# Mutations in a minibinder against the mRNA interferase RelE/StbE

The target is the mRNA interferase RelE/StbE from Chromatiaceae: MAHYQLKLHKDAAKFLRSLPARMRDRVRDKLDMLMDNPHDMQRLDVKPMVGENGLWRLRVGSIRLIYEVQEHYLVIYVVTAGNRGDVYKKRG

The starting design is a minibinder of 81 residues: MSEKEKKQKKEFDKLLEKLAKLDPEKAKFYKEVRDVLFGDENGKKPKSVFLVDEDIGVYVKPGSDPNEFIENLKKLIEKLQ

Computed backbone of the complex, before any changes:
């Protein structure tokens, strides 16, 4: 069974740390599932992003995480995290 | 705690003591990692945390394999010596 490590852009990590405790706990639960299977469309609200080769989106309530899976390294890299509209405006 | 975990914690603590003399700010970061991996001194059960080290975020959870962090500590200490 593959186990992925999770790494994040610093701003995504800061955003997730700033969430209210209940939402942060929900995000943690989903991320633990993501680390077991980053493409688990059965248990997780994940989809590949159209037109963005290699990028996926995880939705947790109003929170979106854009991530890529680096299969060679077994790393999930969260490129950005934010509320629904904000995550698509900026990724830098 | 298993014997493997006790050995890993001892090695982690030894490396952390070395790092604290070389780069105290980095030692603060790895002390938080240690507390998630092995528990803090107050016996409180840790939760997964999002940590920031310079330009990268790291998600550390209880049950993560300490060996990757131990190897990173060794490399960091070698660079700083």
């Amino acid at each position: 069974m593959a186990h992925y490590q999770l790494k994040l852009h610093k701003d995504a990590a800061k955003f997730l740390r700033s969430l209210p405790a209940r939402m942060r706990d929900r995000v943690r639960d989903k991320l633990d599932m993501l680390m077991d299977n980053p493409h688990d469309m059965q248990r997780l609200d994940v989809k590949p992003m159209v037109g963005e080769n290699g990028l996926w989106r995880l939705r947790v309530g109003s929170i979106r995480l854009i991530y890529e899976v680096q299969e060679h390294y077994l790393v999930i890299y969260v490129v950005t995290a934010g509320n629904r509209g904000d995550v698509y405006k900026k990724r830098g | 705690m298993s014997e493997k975990e006790k050995k890993q914690k001892k090695e982690f603590d030894k490396l952390l003591e070395k790092l604290a003399k070389l780069d105290p700010e980095k030692a603060k970061f790895y002390k938080e990692v240690r507390d998630v991996l092995f528990g803090d001194e107050n016996g409180k059960k840790p939760k997964s945390v999002f940590l920031v080290d310079e330009d990268i975020g790291v998600y550390v959870k209880p049950g993560s394999d300490p060996n990757e962090f131990i190897e990173n500590l060794k490399k960091l200490i070698e660079k700083l010596q």

The site on the target includes a strand running from Q5 to L8, the loop residues on either side of it, and Y73 to V75. Helices supply the rest, including nonpolar L16, L31 and M35, basic K10, R17 and R28, and acidic D32 and D36. All structures and effects on binding described here come from computation rather than experiment.

(1) If E68R is tested, it should come out ahead of the starting design, for which no bound arrangement can be predicted reliably. The new arginine, in binder helix 3, hydrogen-bonds to the backbone of target H3, Y73 and L74, and also lies against target Q5 and hydrogen-bonds to it. Arginine can donate to several carbonyl groups at once, which glutamate cannot, and this probably anchors the helix. The mutant becomes the running best.

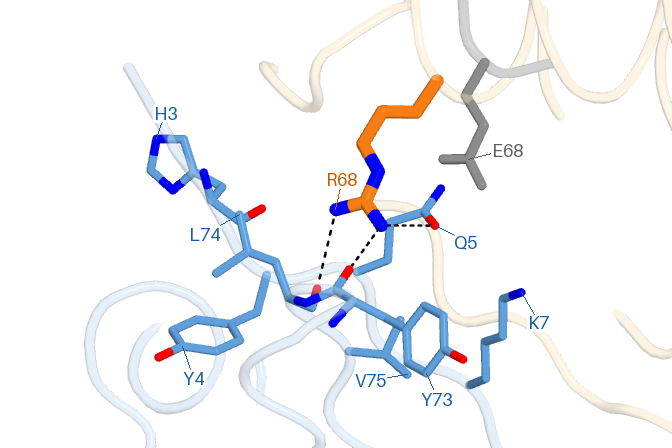
E68R is shown with target H3, Q5, Y73, L74 and their neighbors, with the old side chain gray, the new one orange and target residues blue. In every panel, a dashed line is a polar contact in that particular model; the description keeps to bonds found in a majority of the models.

(2) With Y59L, in binder strand 2, the predicted affinity for the target falls. The tyrosine pairs its backbone with target L6, nestles among target L6, R28, L31, D32 and M35, and hydrogen-bonds to D32 and the R28 backbone. The leucine mutant cannot be placed with confidence. Leucine is shorter and lacks a hydroxyl, so hydrophobicity alone appears insufficient here. Y59 stays.

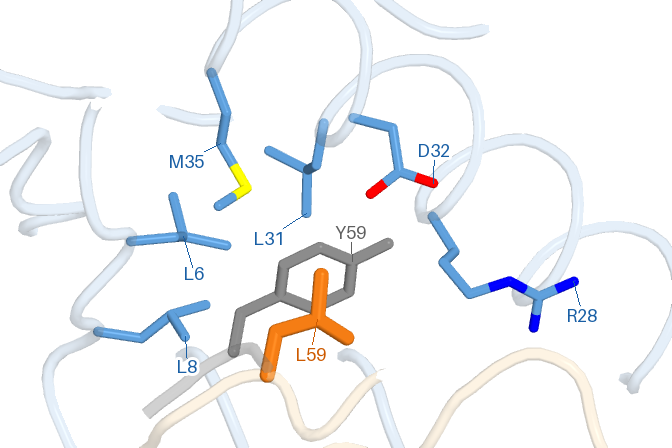
Y59L is shown with target L6, L8, R28, L31, D32 and M35.

(3) The I56D/G57F/R68Y mutant's predicted affinity decreases sharply, and its position on the target becomes uncertain. In the running best, loop residue I56 rests against target K7, and G57 in strand 2 pairs with the backbone of target L8. Aspartate removes nonpolar surface, phenylalanine may crowd the paired strands, and tyrosine is unlikely to reproduce the hydrogen bonds of R68. Any of these could be responsible, and none is kept.

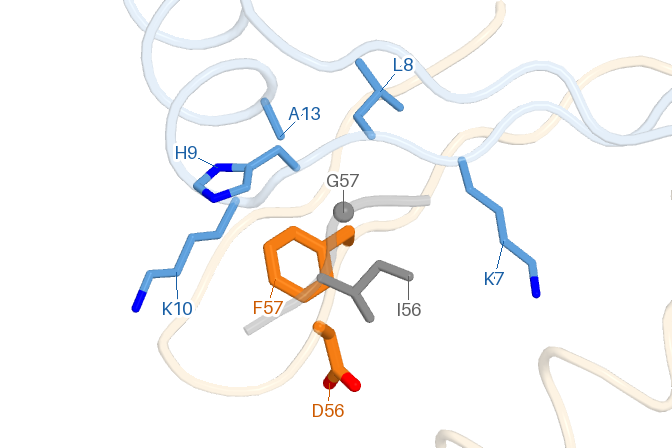
G57F and I56D are shown with target K7, L8, H9, K10 and A13.

(4) If E54Q is tested, it should come out about level with the running best. Glutamate and glutamine in this binder loop both only graze target K10, so the negative charge seems to contribute little at this stage. The mutation is not carried forward.

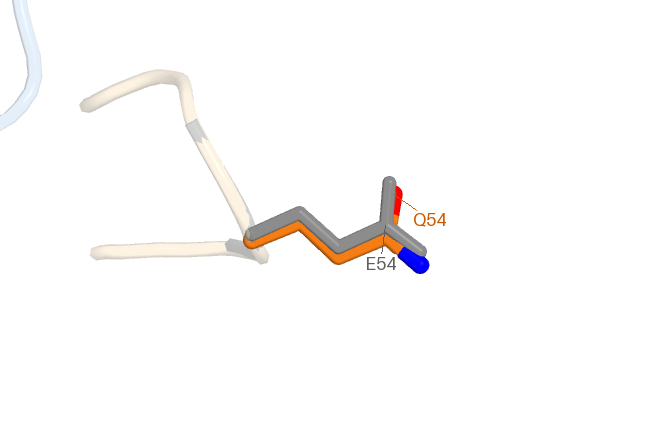
E54Q is shown with no target residue near enough to draw.

(5) With G57S, the modelled affinity falls steeply. Glycine makes a backbone hydrogen bond with target L8, whereas the serine mutant has no dependable bound structure. Serine could in principle make the same bond, which suggests that its side chain fits poorly, perhaps because it brings a polar hydroxyl close to that leucine. The running best is unchanged.

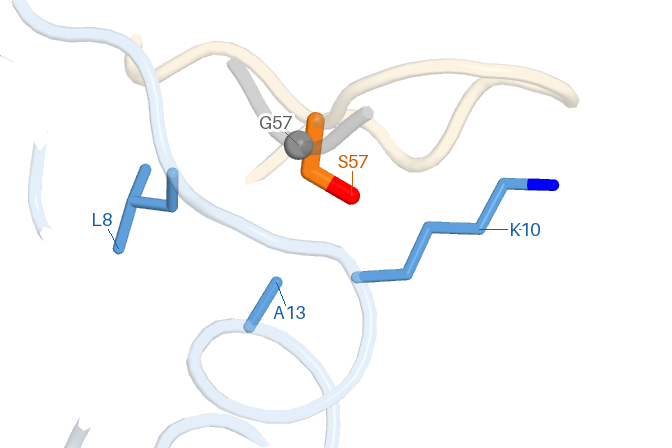
G57S is shown with target L8, K10 and A13.

(6) The K10E/G57A/V58L mutant's computed affinity increases greatly. A57 keeps the backbone bond to target L8 and now fits against target L8 and K10. Binder V58 only brushes target L6 and L8, whereas L58 lies against target K7. Binder position 10, in helix 1, makes no lasting contact with either side chain. The loop before strand 2 also changes its contacts: E54 gains a backbone hydrogen bond to target K10, while the D55 salt bridge to that lysine is lost, as is the packing of binder V52 and I56 against target K14 and K7, respectively. Closer nonpolar packing along the strand is a plausible cause, with a methyl group suiting position 57 better than serine does, but no mutation is isolated. All three are carried forward.

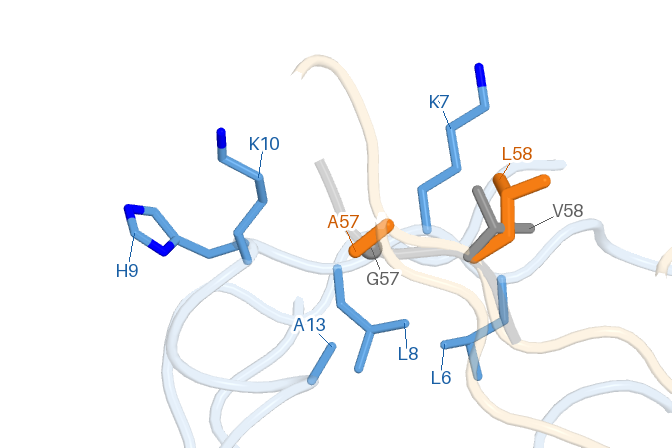
G57A and V58L are shown with target L6 through K10 and A13.

(7) If D53N is tested, it should come out ahead of the running best. The mutation removes a negative charge from the binder loop while keeping nearly the same shape. Both residues make only glancing contact with target K10, so the contacts do not explain the gain. N53 joins the running best.

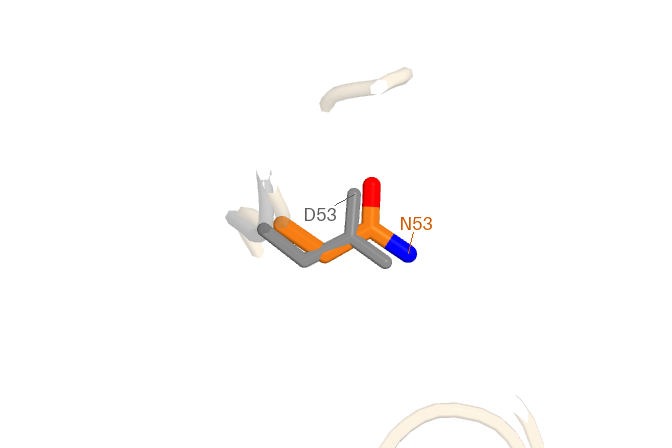
D53N is shown with no target residue within drawing distance.

(8) With F29Y, E54Q and N72R, the predicted affinity falls a long way, and no reliable complex emerges. Beforehand, F29 in binder helix 2 has no stable contact with the target, E54 has its backbone hydrogen bond to target K10, and N72 in helix 3 skims target Q5. This mutant alone cannot show which change does the harm, and it is dropped.

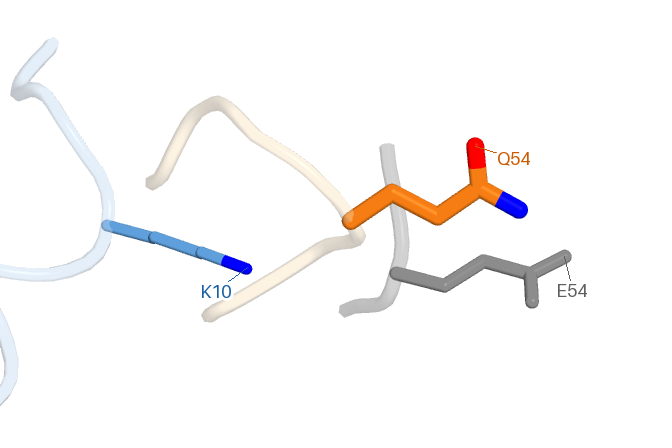
E54Q is shown with target K10.

(9) The K47H/G63M/R68S mutant's expected affinity decreases markedly. In the binder loops, H47 keeps the contact of K47 with target R28 while easing the repulsion between like charges, and M63 loses the faint contact of glycine with target H3. S68 barely reaches target H3 and Q5, giving up the arginine's hydrogen bonds. Binder F69 now leans on target Q5, and A57 loses its packing against target K10. Loss of the arginine is the likeliest cause, though it is not tested alone. None of the mutations is retained.

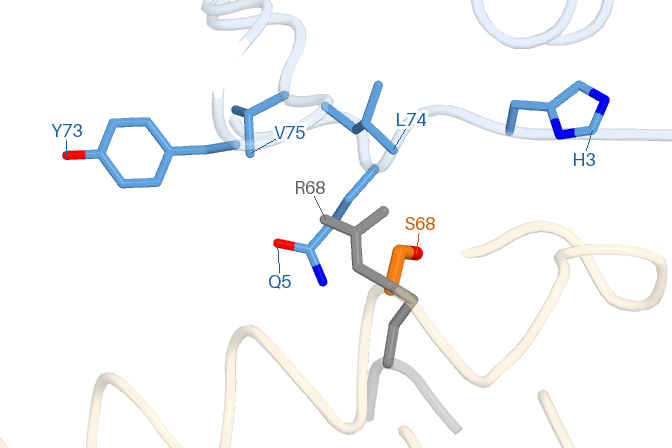
R68S is shown with target H3, Q5, Y73, L74 and V75.

(10) If F29Y and N67D are tested together, they should come out far behind the running best. Position 67, in binder helix 3, has no persistent contact before or after. Y29, unlike phenylalanine, meets target R17, which also gains a salt bridge with binder E32 and a backbone hydrogen bond with F50. Binder V52 returns to target K14. Meanwhile, S48 loses its packing against target R28, and E54 and A57 lose their hold on target K10. The binder appears to shift toward R17 at the expense of more useful contacts, and the pair is discarded.

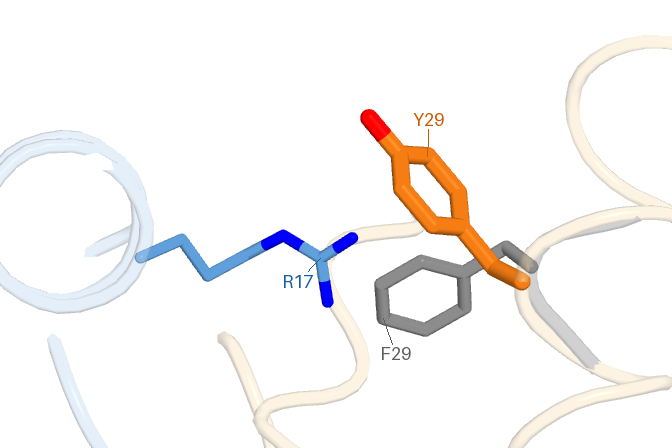
F29Y is shown with target R17, the old binder overlaid on the new pose.

(11) With N67D and F69Y, both in helix 3, the modelled affinity rises. Position 67 again makes no lasting contact, but Y69 settles against target Q5, which F69 only grazes. A ring with a polar hydroxyl may suit the glutamine better, although a contribution from D67 cannot be excluded. Both mutations enter the running best, in which binder N72 also hydrogen-bonds to target Q5.

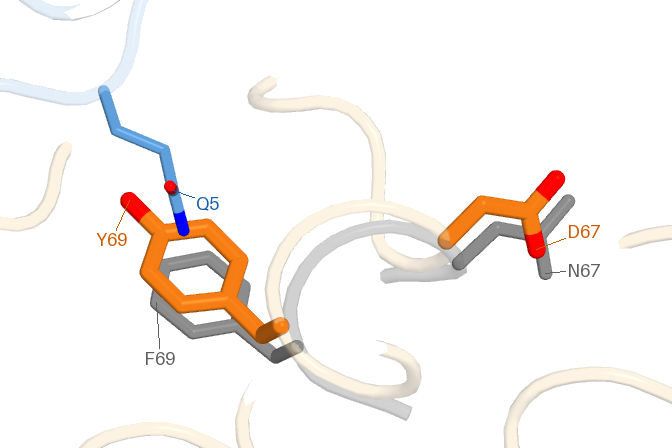
F69Y and N67D are shown with target Q5.

(12) The F29Y/E54Q mutant's predicted affinity decreases greatly. Position 29 forms no stable contact with either side chain, and the backbone hydrogen bond from position 54 to target K10 fades to a light touch. Binder V52 gains packing against target A13 and K14, apparently without compensating. E54Q is neutral in mutant 4, which casts suspicion on F29Y, but that earlier design has no such bond to lose. Neither mutation is kept.

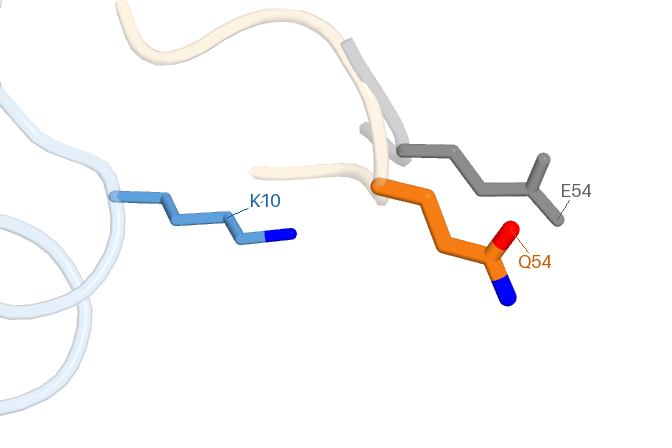
E54Q is shown beside target K10.

(13) If F29Y, E54Q and N72R are tested on the present running best, they should come out far behind it. As in mutant 8, the binder cannot be positioned reliably. The bonds at stake now include that of N72 to target Q5 as well as that of E54 to target K10. D67 and Y69 do not rescue the combination, which is set aside.

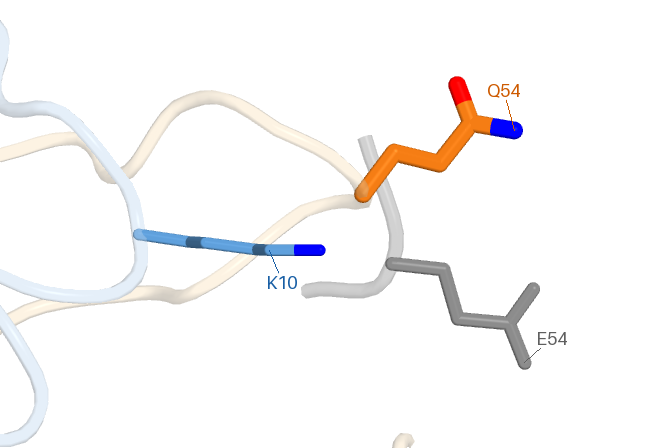
E54Q, from the triple mutant, is shown with target K10.

(14) With F29Y and N72R, the computed affinity falls sharply. R72 loses the asparagine's hydrogen bond to target Q5. Binder Y29 and E32 engage target R17, as in mutant 10, and K47 gains a salt bridge to target D25 and packing against R28. However, S48 loses its hydrogen bond to target D32, and E54 and A57 lose their contacts with target K10. E54Q is therefore not needed for a large predicted loss, and the new salt bridges do not offset it. The running best stands.

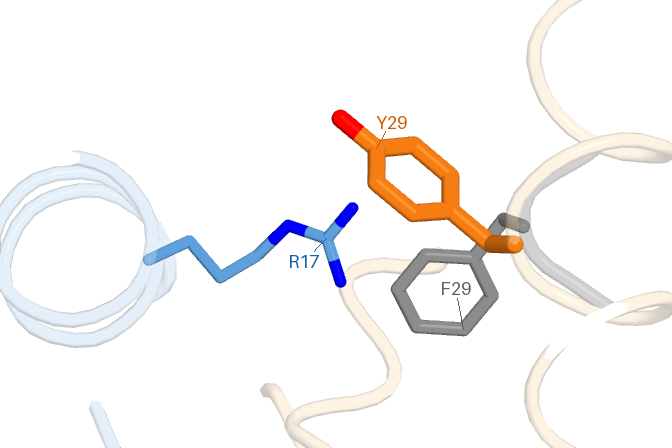
F29Y is shown with target R17, the old binder superimposed on the new pose.

(15) The F29Y single mutant's expected affinity decreases greatly, although neither ring is in steady contact with the target. Binder D55 gains a backbone hydrogen bond and a salt bridge with target K10, and I56 returns to target K7, while E54 and A57 lose their contacts with target K10. This largely reverses the loop changes of mutant 6. The added hydroxyl may act indirectly, perhaps by disturbing the binder's own packing, and could account for the losses in the other mutants that carry it. F29 stays.

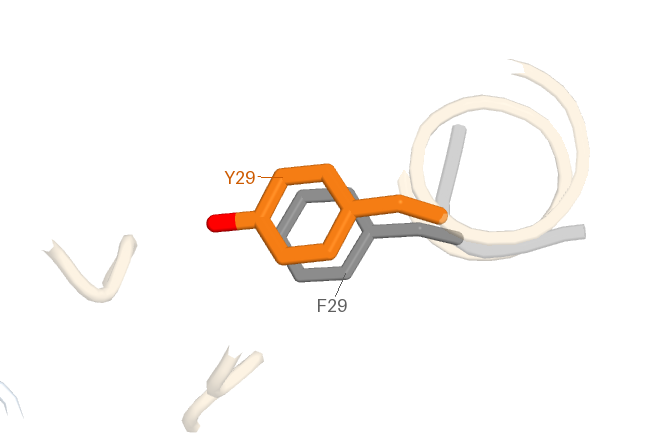
F29Y is shown with no target residue close enough to include.

(16) If N72R is tested alone, it should come out far behind the running best. The hydrogen bond from asparagine to target Q5 gives way to a positive charge near target K7. Binder R68 also loses its hydrogen bond and packing with target Q5, and A57 parts from target K10. Charge repulsion and extra bulk probably unsettle the contacts around Q5. N72 is retained.

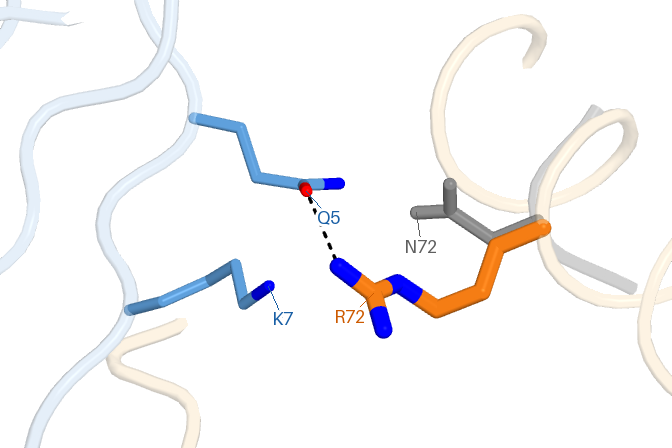
N72R is shown with target Q5 and K7.

The best design overall is mutant 11, which carries K10E, D53N, G57A, V58L, N67D, E68R and F69Y. Its interface is modelled with confidence, and it is predicted to bind far better than the starting design. Its sequence is: MSEKEKKQKEEFDKLLEKLAKLDPEKAKFYKEVRDVLFGDENGKKPKSVFLVNEDIALYVKPGSDPDRYIENLKKLIEKLQ

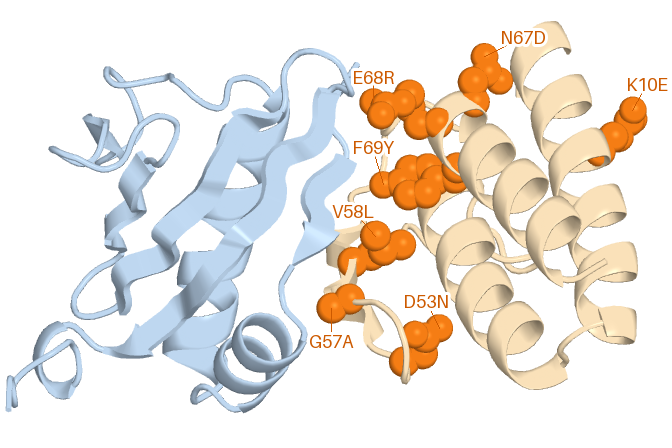
The final complex is shown with the target pale blue, the binder pale orange and the side chains that differ from the start as orange spheres.

The predictions favor a binder that pairs a strand with the target's, joining the backbones of binder positions 57 and 59 to target L8 and L6. Along it they favor a small nonpolar alanine at 57, a leucine at 58 against target K7, and a tyrosine at 59 that combines packing against target L31 and M35 with hydrogen bonds to target D32 and the R28 backbone. Helix 3 provides a second anchor, where arginine at 68 bonds to the backbone of target H3, Y73 and L74 and joins tyrosine at 69 and asparagine at 72 around target Q5.

Binder E54 adds a backbone bond to target K10, and asparagine is preferred to aspartate at 53 for reasons that remain unclear. Three binder residues that are never varied complete the interface: F50 against target L8, L16, R17 and L31, S48 bonded to target R28 and D32, and K61 in a salt bridge with target D36.

The predictions disfavor serine at binder position 57, leucine at 59, arginine at 72 and tyrosine at 29, even though position 29 lies outside the final interface. Bulk at 57 and replacement of R68 also look unfavorable, though only from combined mutations. New contacts with target R17 bring no predicted benefit in the mutants that give up the hold of E54 and A57 on target K10.